# Fitting an antibody to a bacterial ABM domain

A lysine stands out on this site of a bacterial ABM domain-containing protein, projecting from a helix to meet both chains of an antibody Fv.

Target: MTVTRINQFKAAAGKEKDLLSFLHSLVPYISSSEGCLSCEVLQSKDNLDDFVVLEKWLSEESHQKSVENYPKENMQAAMALFAAPPKGGFFQS

Starting Fv: VH: EVQLVQSGAEVKKPGSSVKVSCKASGYSFLMSWVSWVRQAPGQGLEWMGEILIFADVTYYAQKFQGRVTITADESTSTAYMELSSLRSEDTAVYYCARLIITPESFVRYWGQGTLVTVSS VL: NFMLTQPHSVSESPGKTVTISCTRSSGKIRGKLVQWYQQRPGSAPTTVIYRGRNRPSGVPDRFSGSIDSSSNSASLTISGLKTEDEADYYCQSLDSSLQVYVFGGGTKLTVL

Folding the sequences together gives this model.
């Protein structure tokens, strides 16, 4: 019943380094969330403004609760780094 | 220019439900929070809950837990608030609002309000 | 979890200055984002101050916001009062621990 979450982010112009730094800072939060099995930040080699966060969870509900518990003030600040709404989906092997 | 336009006034009987719509235009609907705030006659503003659109995450005030449902339709850029098991004390003007504000030109962050009257 | 306390009413003459306080009951107000809304009778609220001291475009510069850490309060100051400023005023802030918004009880401003 474990699931993989793939989250896609695109940095606003000139914010590539700031977004990468933010996503790396997010790893301790996600990794310590109940039900998280792993979290990895990936940057596209061809398009340096494209990023993926690859997560494994015990359940979709565990991922949802982690997003709900993330502080709103931090999310508001992070949204200034995005060129477009983040996109994500669940996958299974 | 940012606008929030709400559905029209409703008269409801006790025990029924109401669903108020809030259509957004002039900004990225997915990159926003939409809050619902109500105001009973002669009273102050009361926060009910909100949704972060792109994450599909909802938050509810404890007082309304179990009776309020907030949803969104990305294809129409419309948020909804449904309040069930209506009572006379739910008579109020219901506003959708963007309470997390960015530094822009003068922008309307509150809907015009929807009067819901609950009477037998 | 905290409360935001405002005076129930204030009044002042045209041309004068009024200050409306918004006191936080627990936790420090310093560094917090405080908003102020104006609501004229029969109308939806409008934002007059956001993030403590910023004015949206179109709000006159006679409206200003401030934070006073010693009294743990935010203030809305309106100088050069006009009769059109007669309205209810609400402060608001986020309770980060509960992830909910807290409104002050509102202040009725009368311009005599």
């Amino acid at each position: 019943m474990t699931v993989t979450r793939i989250n896609q982010f695109k940095a606003a112009a000139g914010k590539e380094k700031d977004l990468l730094s933010f996503l790396h800072s997010l790893v301790p939060y996600i990794s310590s969330s109940e039900g998280c099995l792993s979290c990895e930040v990936l940057q596209s080699k061809d398009n340096l403004d494209d990023f993926v966060v690859l997560e494994k969870w015990l359940s979709e509900e565990s991922h949802q609760k982690s997003v709900e518990n993330y502080p709103k003030e931090n999310m508001q600040a992070a949204m200034a780094l995005f060129a477009a709404p983040p996109k994500g989906g669940f996958f299974q092997s | 220019e940012v606008q929030l336009v709400q559905s029209g006034a409703e008269v409801k009987k006790p025990g029924s439900s109401v669903k108020v719509s809030c259509k957004a235009s002039g900004y990225s609907f997915l990159m926003s929070w939409v809050s619902w705030v109500r105001q009973a006659p002669g009273q102050g503003l009361e926060w009910m809950g909100e949704i972060l659109i792109f994450a599909d995450v909802t938050y509810y005030a404890q007082k309304f837990q179990g009776r309020v449902t907030i949803t969104a339709d990305e294809s129409t850029s419309t948020a909804y608030m449904e309040l069930s098991s209506l009572r006379s004390e739910d008579t109020a003007v219901y506003y959708c609002a963007r309470l997390i504000i960015t530094p822009e030109s003068f922008v309307r962050y509150w809907g015009q309000g929807t009067l819901v009257t609950v009477s037998s | 979890n905290f409360m935001l306390t405002q005076p129930h009413s204030v009044s002042e003459s045209p041309g004068k200055t009024v200050t409306i306080s918004c006191t936080r009951s627990s936790g420090k107000i310093r560094g917090k984002l405080v908003q102020w809304y104006q609501q004229r009778p029969g109308s939806a609220p409008t934002t007059v101050i956001y993030r403590g001291r910023n004015r949206p475009s179109g709000v006159p510069d006679r409206f200003s916001g401030s934070i006073d850490s010693s009294s743990n309060s935010a203030s809305l100051t309106i100088s050069g009062l006009k009769t059109e400023d007669e309205a209810d005023y609400y402060c608001q802030s986020l309770d980060s621990s509960l992830q909910v918004y807290v409104f002050g009880g509102g202040t009725k401003l009368t311009v005599l």

All structures here are predictions, and every outcome is computed from the modelled interface rather than measured. H: and L: mark the binder's heavy and light chains, unprefixed residues belong to the target, and numbering is sequential along each chain.

The lysine is Lys72, initially salt-bridged to H:Glu50. Glu68 and Glu73 flank it, and beyond Gln76 lies a nonpolar patch including Met79, Phe82, Pro85 and Pro86. Each trial modifies the best design so far, the incumbent, and is compared with it.

## The nonpolar patch

Q: H:Phe54 rests against Met79 and Pro86, and L:Ser96 hydrogen-bonds to Glu73. What do H:Phe54→Tyr and L:Ser96→Val do together?

A: The variant scores far below the starting design, with no reliable pose. A hydroxyl entering a nonpolar patch could be responsible, as could the removal of Glu73's partner.

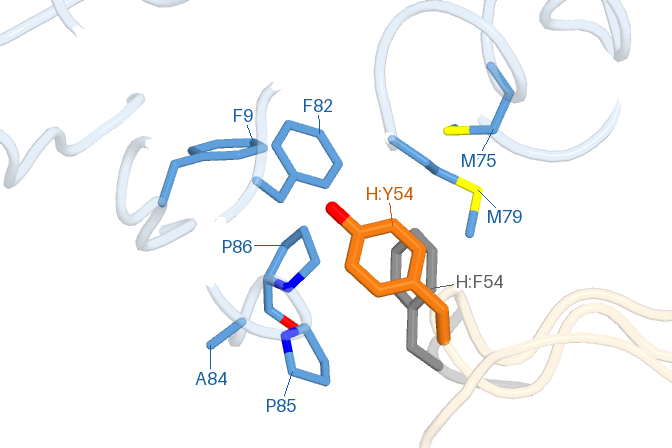
H:Phe54→Tyr laid onto the earlier pose, with the old side chain gray, the new one orange and target residues, including Met79 and Pro86, blue. In every panel, a dashed line is a polar contact in that particular model; the text counts only contacts that most of the models share.

Q: How does H:Phe54→Met fare at that same contact with Met79 and Pro86?

A: It is a much poorer predicted binder and cannot be placed with confidence. Methionine is also hydrophobic, so the flat, rigid ring probably matters.

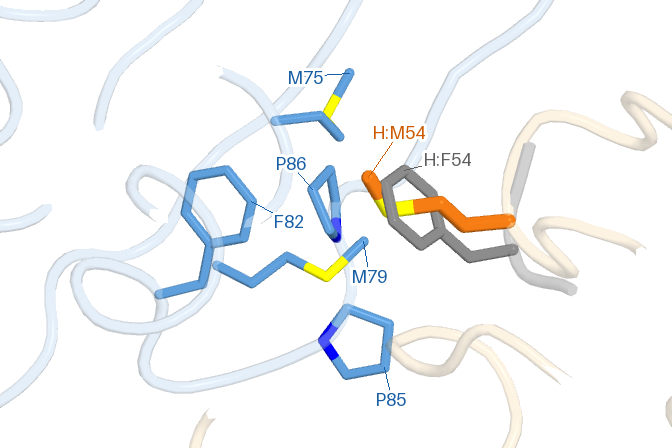
H:Phe54→Met beside Met75, Met79, Phe82 and Pro86.

Q: H:Leu30 leans on Pro85. What follows from H:Leu30→Gly?

A: The variant outperforms the starting design in silico and becomes the incumbent. Glycine only grazes Pro85, but H:Met31 gains contact with Ala84, and H:Phe54 with Met75. Removing bulk may let these neighbours settle closer.

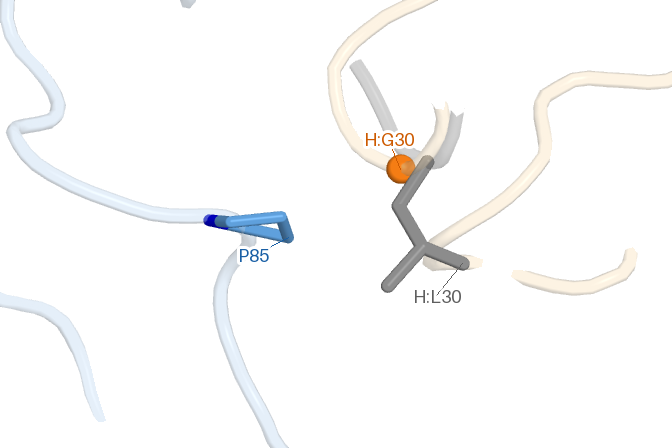
H:Leu30→Gly next to Pro85.

## Around Lys72

Q: H:Phe106 has no persistent target contact. L:Gln99 touches Lys72 and hydrogen-bonds to the backbones of Glu68, Tyr70 and Lys72. What about H:Phe106→Gln with L:Gln99→Asn?

A: The pair scores above the incumbent and is kept. Asparagine preserves the hydrogen bonds, L:Arg30 gains a salt bridge to Glu73, and L:Tyr101 meets Lys72. The shorter amide may draw the light chain inward, though either substitution could account for the gain.

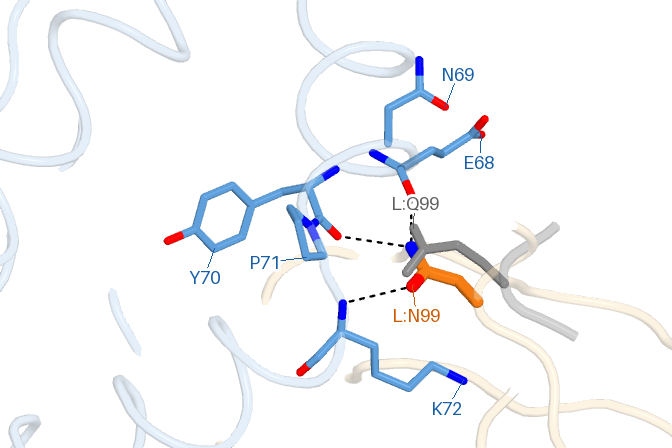
L:Gln99→Asn beside the stretch from Glu68 to Lys72.

Q: H:Tyr59 lies against Glu68 and Lys72 and hydrogen-bonds to the Glu68 backbone. What does H:Tyr59→Asp do?

A: It underperforms badly in silico. Aspartate forms a salt bridge with Lys72, but the tyrosine's contacts disappear, along with the bridge from L:Arg30 to Glu73. A second acid for an already paired lysine seems poor compensation.

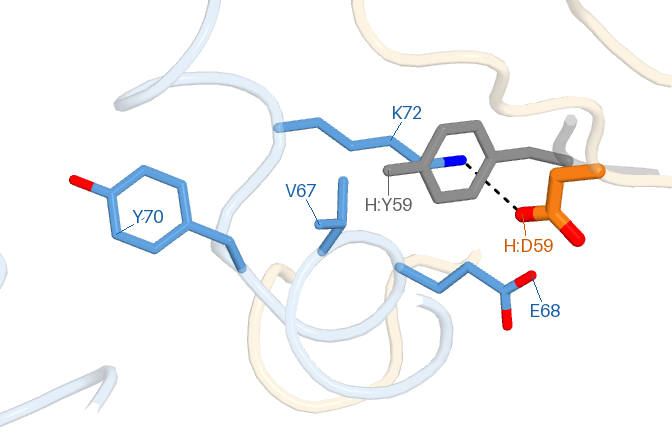
H:Tyr59→Asp with Val67, Glu68, Tyr70 and Lys72.

## The helix face and its borders

Q: H:Ser28 brushes Pro85, while H:Trp33 now contacts Lys72, Met75 and Met79. How do H:Ser28→Thr and H:Trp33→Tyr compare?

A: They give a better predicted binder, and both carry forward. Threonine sits against Pro85, and tyrosine contacts Lys72, Gln76 and Met79. The added methyl may suit proline, and the smaller ring this partly polar face, but their contributions are not separated.

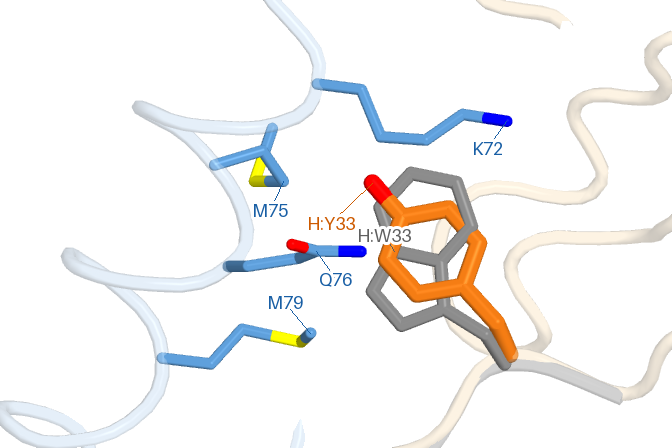
H:Trp33→Tyr facing Lys72, Met75, Gln76 and Met79.

Q: With H:Tyr33 spanning Lys72, Gln76 and Met79, what is the effect of H:Tyr33→Ser?

A: The design scores far below the incumbent. Serine makes no lasting contact, and although H:Ala55 and H:Ile100 pick up the methionines, H:Thr28, H:Phe54 and H:Tyr59 each lose an interaction. Reaching the helix apparently takes a large side chain.

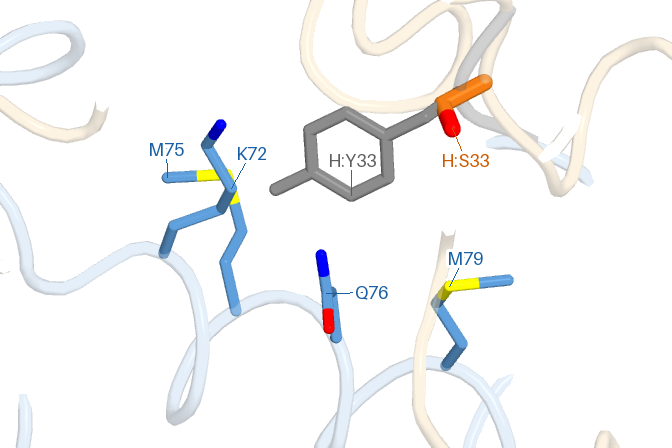
H:Tyr33→Ser facing Lys72, Met75, Gln76 and Met79.

Q: H:Ile101 touches Gln76, and L:Arg30 pairs with Glu73. What happens with H:Ile101→Ser and L:Arg30→Leu?

A: A far poorer predicted binder results. Neither new residue holds a target contact, and L:Leu94 replaces L:Leu33 against Glu73. Lost packing, lost charge pairing or both could explain it.

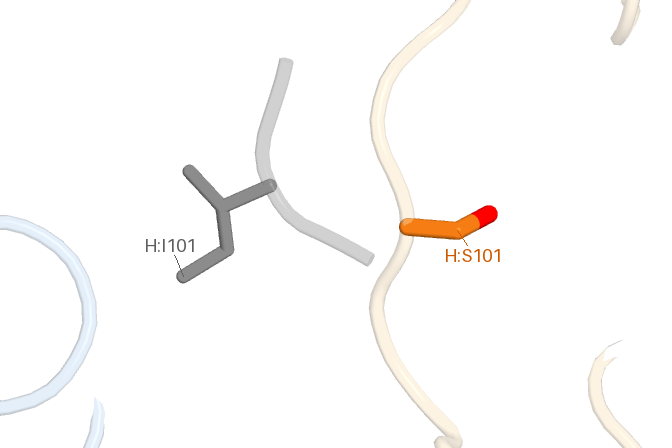
H:Ile101→Ser, with the old binder laid onto the new pose.

Q: H:Phe54 contacts Met75, Met79 and Pro86, while L:Tyr101 touches Lys72 and hydrogen-bonds to Gln76. Where do H:Phe54→Asp and L:Tyr101→Phe leave the design?

A: It scores far below the incumbent, without a dependable pose. Burying a charge in the nonpolar patch is probably costly, consistent with the other H:Phe54 trials, but the hydroxyl that served Gln76 is also gone.

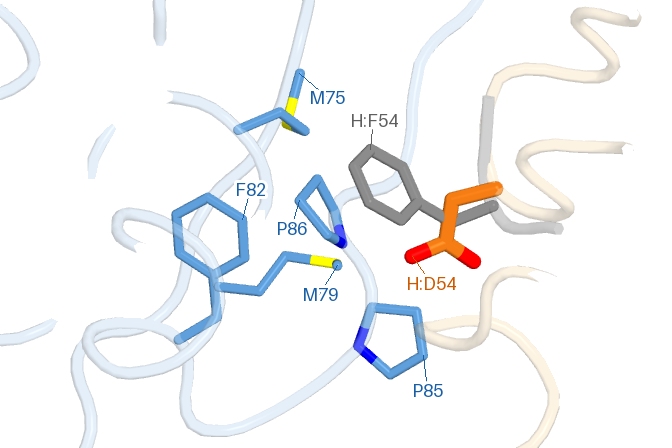
H:Phe54→Asp laid onto the earlier pose near Met75, Met79 and Pro86.

Q: Neither H:Arg108 nor L:Leu98 consistently touches the target. What comes of H:Arg108→Trp and L:Leu98→Lys?

A: Together they outperform the incumbent in silico and are retained. Neither engages the target, yet H:Ile101 gains Ala80, H:Gln106 hydrogen-bonds to Gln76, and L:Leu94 meets Glu73, while H:Leu52 leaves Met75. The effect may be indirect, since the substituted residues' own contacts do not explain it.

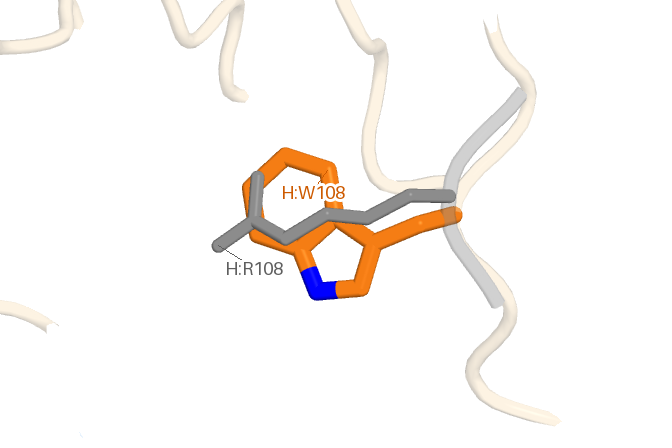
H:Arg108→Trp, with no target residue close enough to draw.

Q: H:Tyr33 contacts Lys72, Gln76 and Met79, and L:Asn99 bonds to the backbones of Glu68, Tyr70 and Lys72. What if H:Tyr33→Trp and L:Asn99→Gln restore the original residues?

A: The variant scores below the incumbent. Glutamine keeps the backbone bonds, and H:Trp33 and H:Leu52 both reach Met75, but H:Gln106 loses its bond to Gln76. At least one of the smaller residues seems to fit better, despite the extra packing.

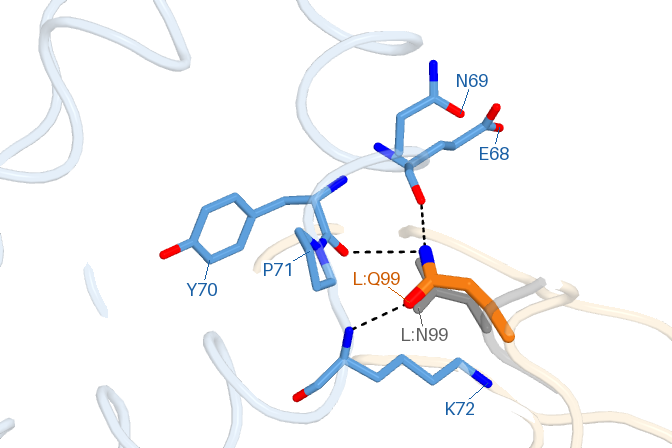
L:Asn99→Gln beside the stretch from Glu68 to Lys72.

## Across the site from Val67 to Pro86

Q: H:Val57 nestles against Val67 and Glu68. How does H:Val57→Tyr fare?

A: It underperforms by a wide margin in silico. Tyrosine keeps both contacts, adds Gln64 and hydrogen-bonds to Glu68. However, H:Asp56 loses its backbone bond to Gln64, H:Phe54 leaves Met75, and H:Tyr59 no longer rests on Glu68. The large ring probably displaces its neighbours.

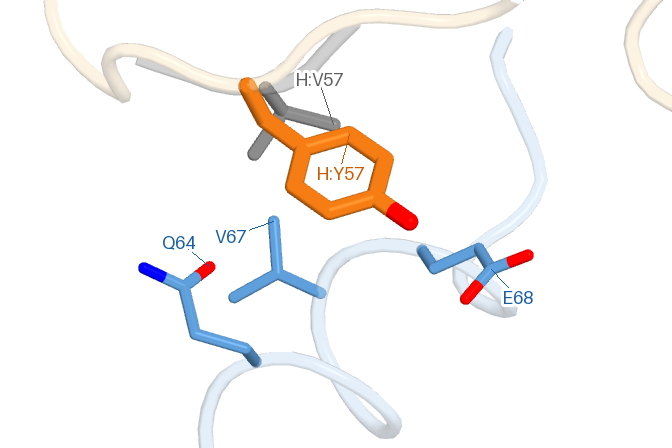
H:Val57→Tyr with Gln64, Val67 and Glu68.

Q: H:Glu50 pairs with Lys72, and H:Val57 touches Val67 and Glu68. What do H:Glu50→Asp and H:Val57→Lys yield?

A: This is a much poorer predicted binder. The salt bridge survives, but H:Lys57 contacts only Glu68, and hydrogen bonds to Gln64 and Gln76 vanish. Losing the compact valine is a plausible cause, although the shorter acid may contribute.

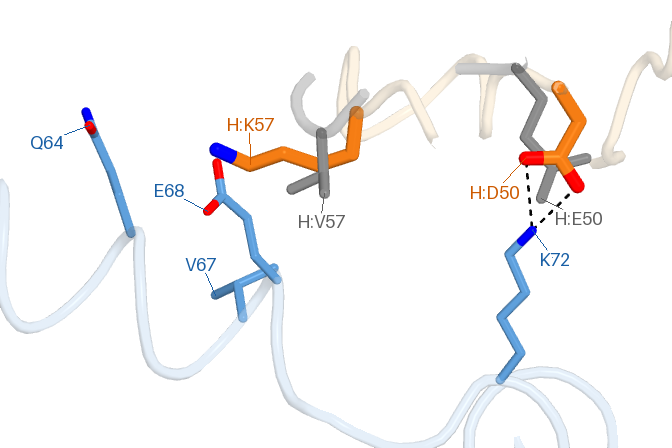
H:Val57→Lys and H:Glu50→Asp with Gln64, Val67, Glu68 and Lys72.

Q: H:Ser32 skims Met79, and L:Arg30 forms its salt bridge with Glu73. What about H:Ser32→Met with L:Arg30→Lys?

A: The pair scores below the incumbent. Methionine reaches Met79, Phe82 and Pro86, but lysine hardly meets Glu73, and H:Met31 loses Ala84. The lost bridge may outweigh the added packing.

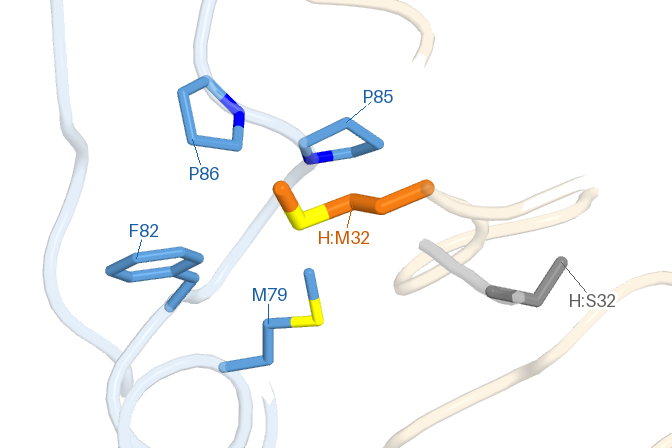
H:Ser32→Met near Met79, Phe82, Pro85 and Pro86.

Q: H:Leu52 rests on Met79, and L:Leu94 on Lys72 and Glu73. What follows from H:Leu52→Tyr and L:Leu94→Arg?

A: In silico, the variant underperforms severely, and its placement is uncertain. Tyrosine may crowd the helix, or arginine may repel Lys72, but no trustworthy contacts are available to decide.

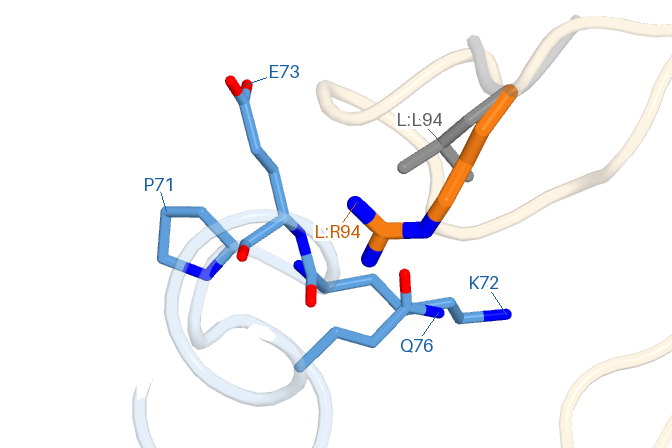
L:Leu94→Arg laid onto the earlier pose near Pro71, Lys72, Glu73 and Gln76.

Q: Starting again from H:Leu52 against Met79, what does H:Leu52→Met do alone?

A: It makes a poorer predicted binder. Methionine gives up Met79 and only brushes Val67 and Met75, suggesting that branched leucine fills this space better.

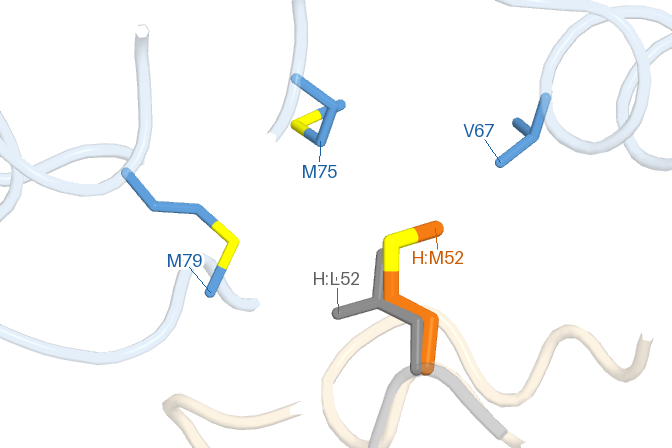
H:Leu52→Met with Val67, Met75 and Met79.

Q: L:Asn99 touches Pro71 and Lys72 and bonds to the backbones of Glu68, Tyr70 and Lys72. How does L:Asn99→Phe compare?

A: It scores far below the incumbent, and no convincing pose emerges. Phenylalanine is bulky and lacks the amide that asparagine and glutamine share, so it probably disrupts the hydrogen-bond network.

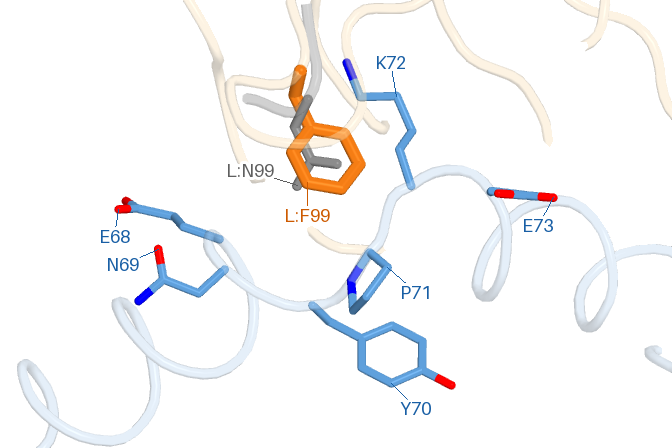
L:Asn99→Phe laid onto the earlier pose beside Glu68 through Glu73.

## The interface as a whole

The best design scores far above the start and has a confidently predicted interface. It carries H:Ser28→Thr, H:Leu30→Gly, H:Trp33→Tyr, H:Phe106→Gln, H:Arg108→Trp, L:Leu98→Lys and L:Gln99→Asn.

Final Fv: VH: EVQLVQSGAEVKKPGSSVKVSCKASGYTFGMSYVSWVRQAPGQGLEWMGEILIFADVTYYAQKFQGRVTITADESTSTAYMELSSLRSEDTAVYYCARLIITPESQVWYWGQGTLVTVSS VL: NFMLTQPHSVSESPGKTVTISCTRSSGKIRGKLVQWYQQRPGSAPTTVIYRGRNRPSGVPDRFSGSIDSSSNSASLTISGLKTEDEADYYCQSLDSSKNVYVFGGGTKLTVL

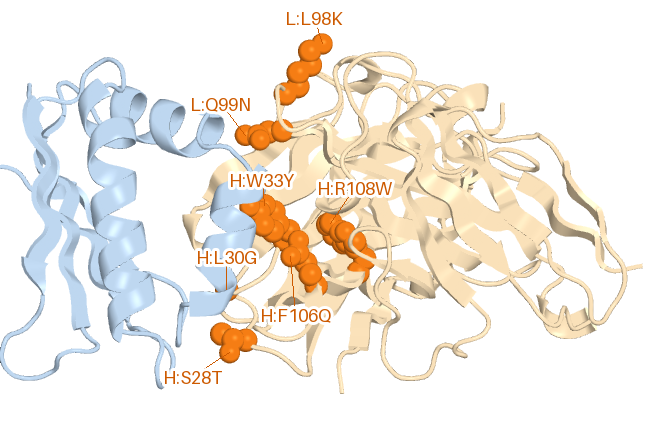
The final complex, with the target pale blue, the binder pale orange and side chains that differ from the start as orange spheres.

Around Lys72, the predictions favor precise polar partners: an amide at L:99 for the target's backbone, an acid at H:50 for the lysine's charge, and tyrosine at H:59 alongside. Arginine at L:30 appears to suit Glu73, although its replacements come only in paired substitutions.

Along the helix and nonpolar patch, they favor closely fitted hydrophobic shapes: phenylalanine at H:54, leucine at H:52, compact valine at H:57 and an aromatic ring at H:33, with glycine preferred to leucine at H:30. In the best model, Gln76 is served by H:Ile101 and by hydrogen bonds from H:Gln106 and L:Tyr101.

They disfavor giving up the rings at H:33, H:54 or H:59, enlarging H:57, and replacing the L:99 amide with a hydrophobic ring. A new salt bridge or hydrogen bond is not expected to help here when it costs the surrounding contacts.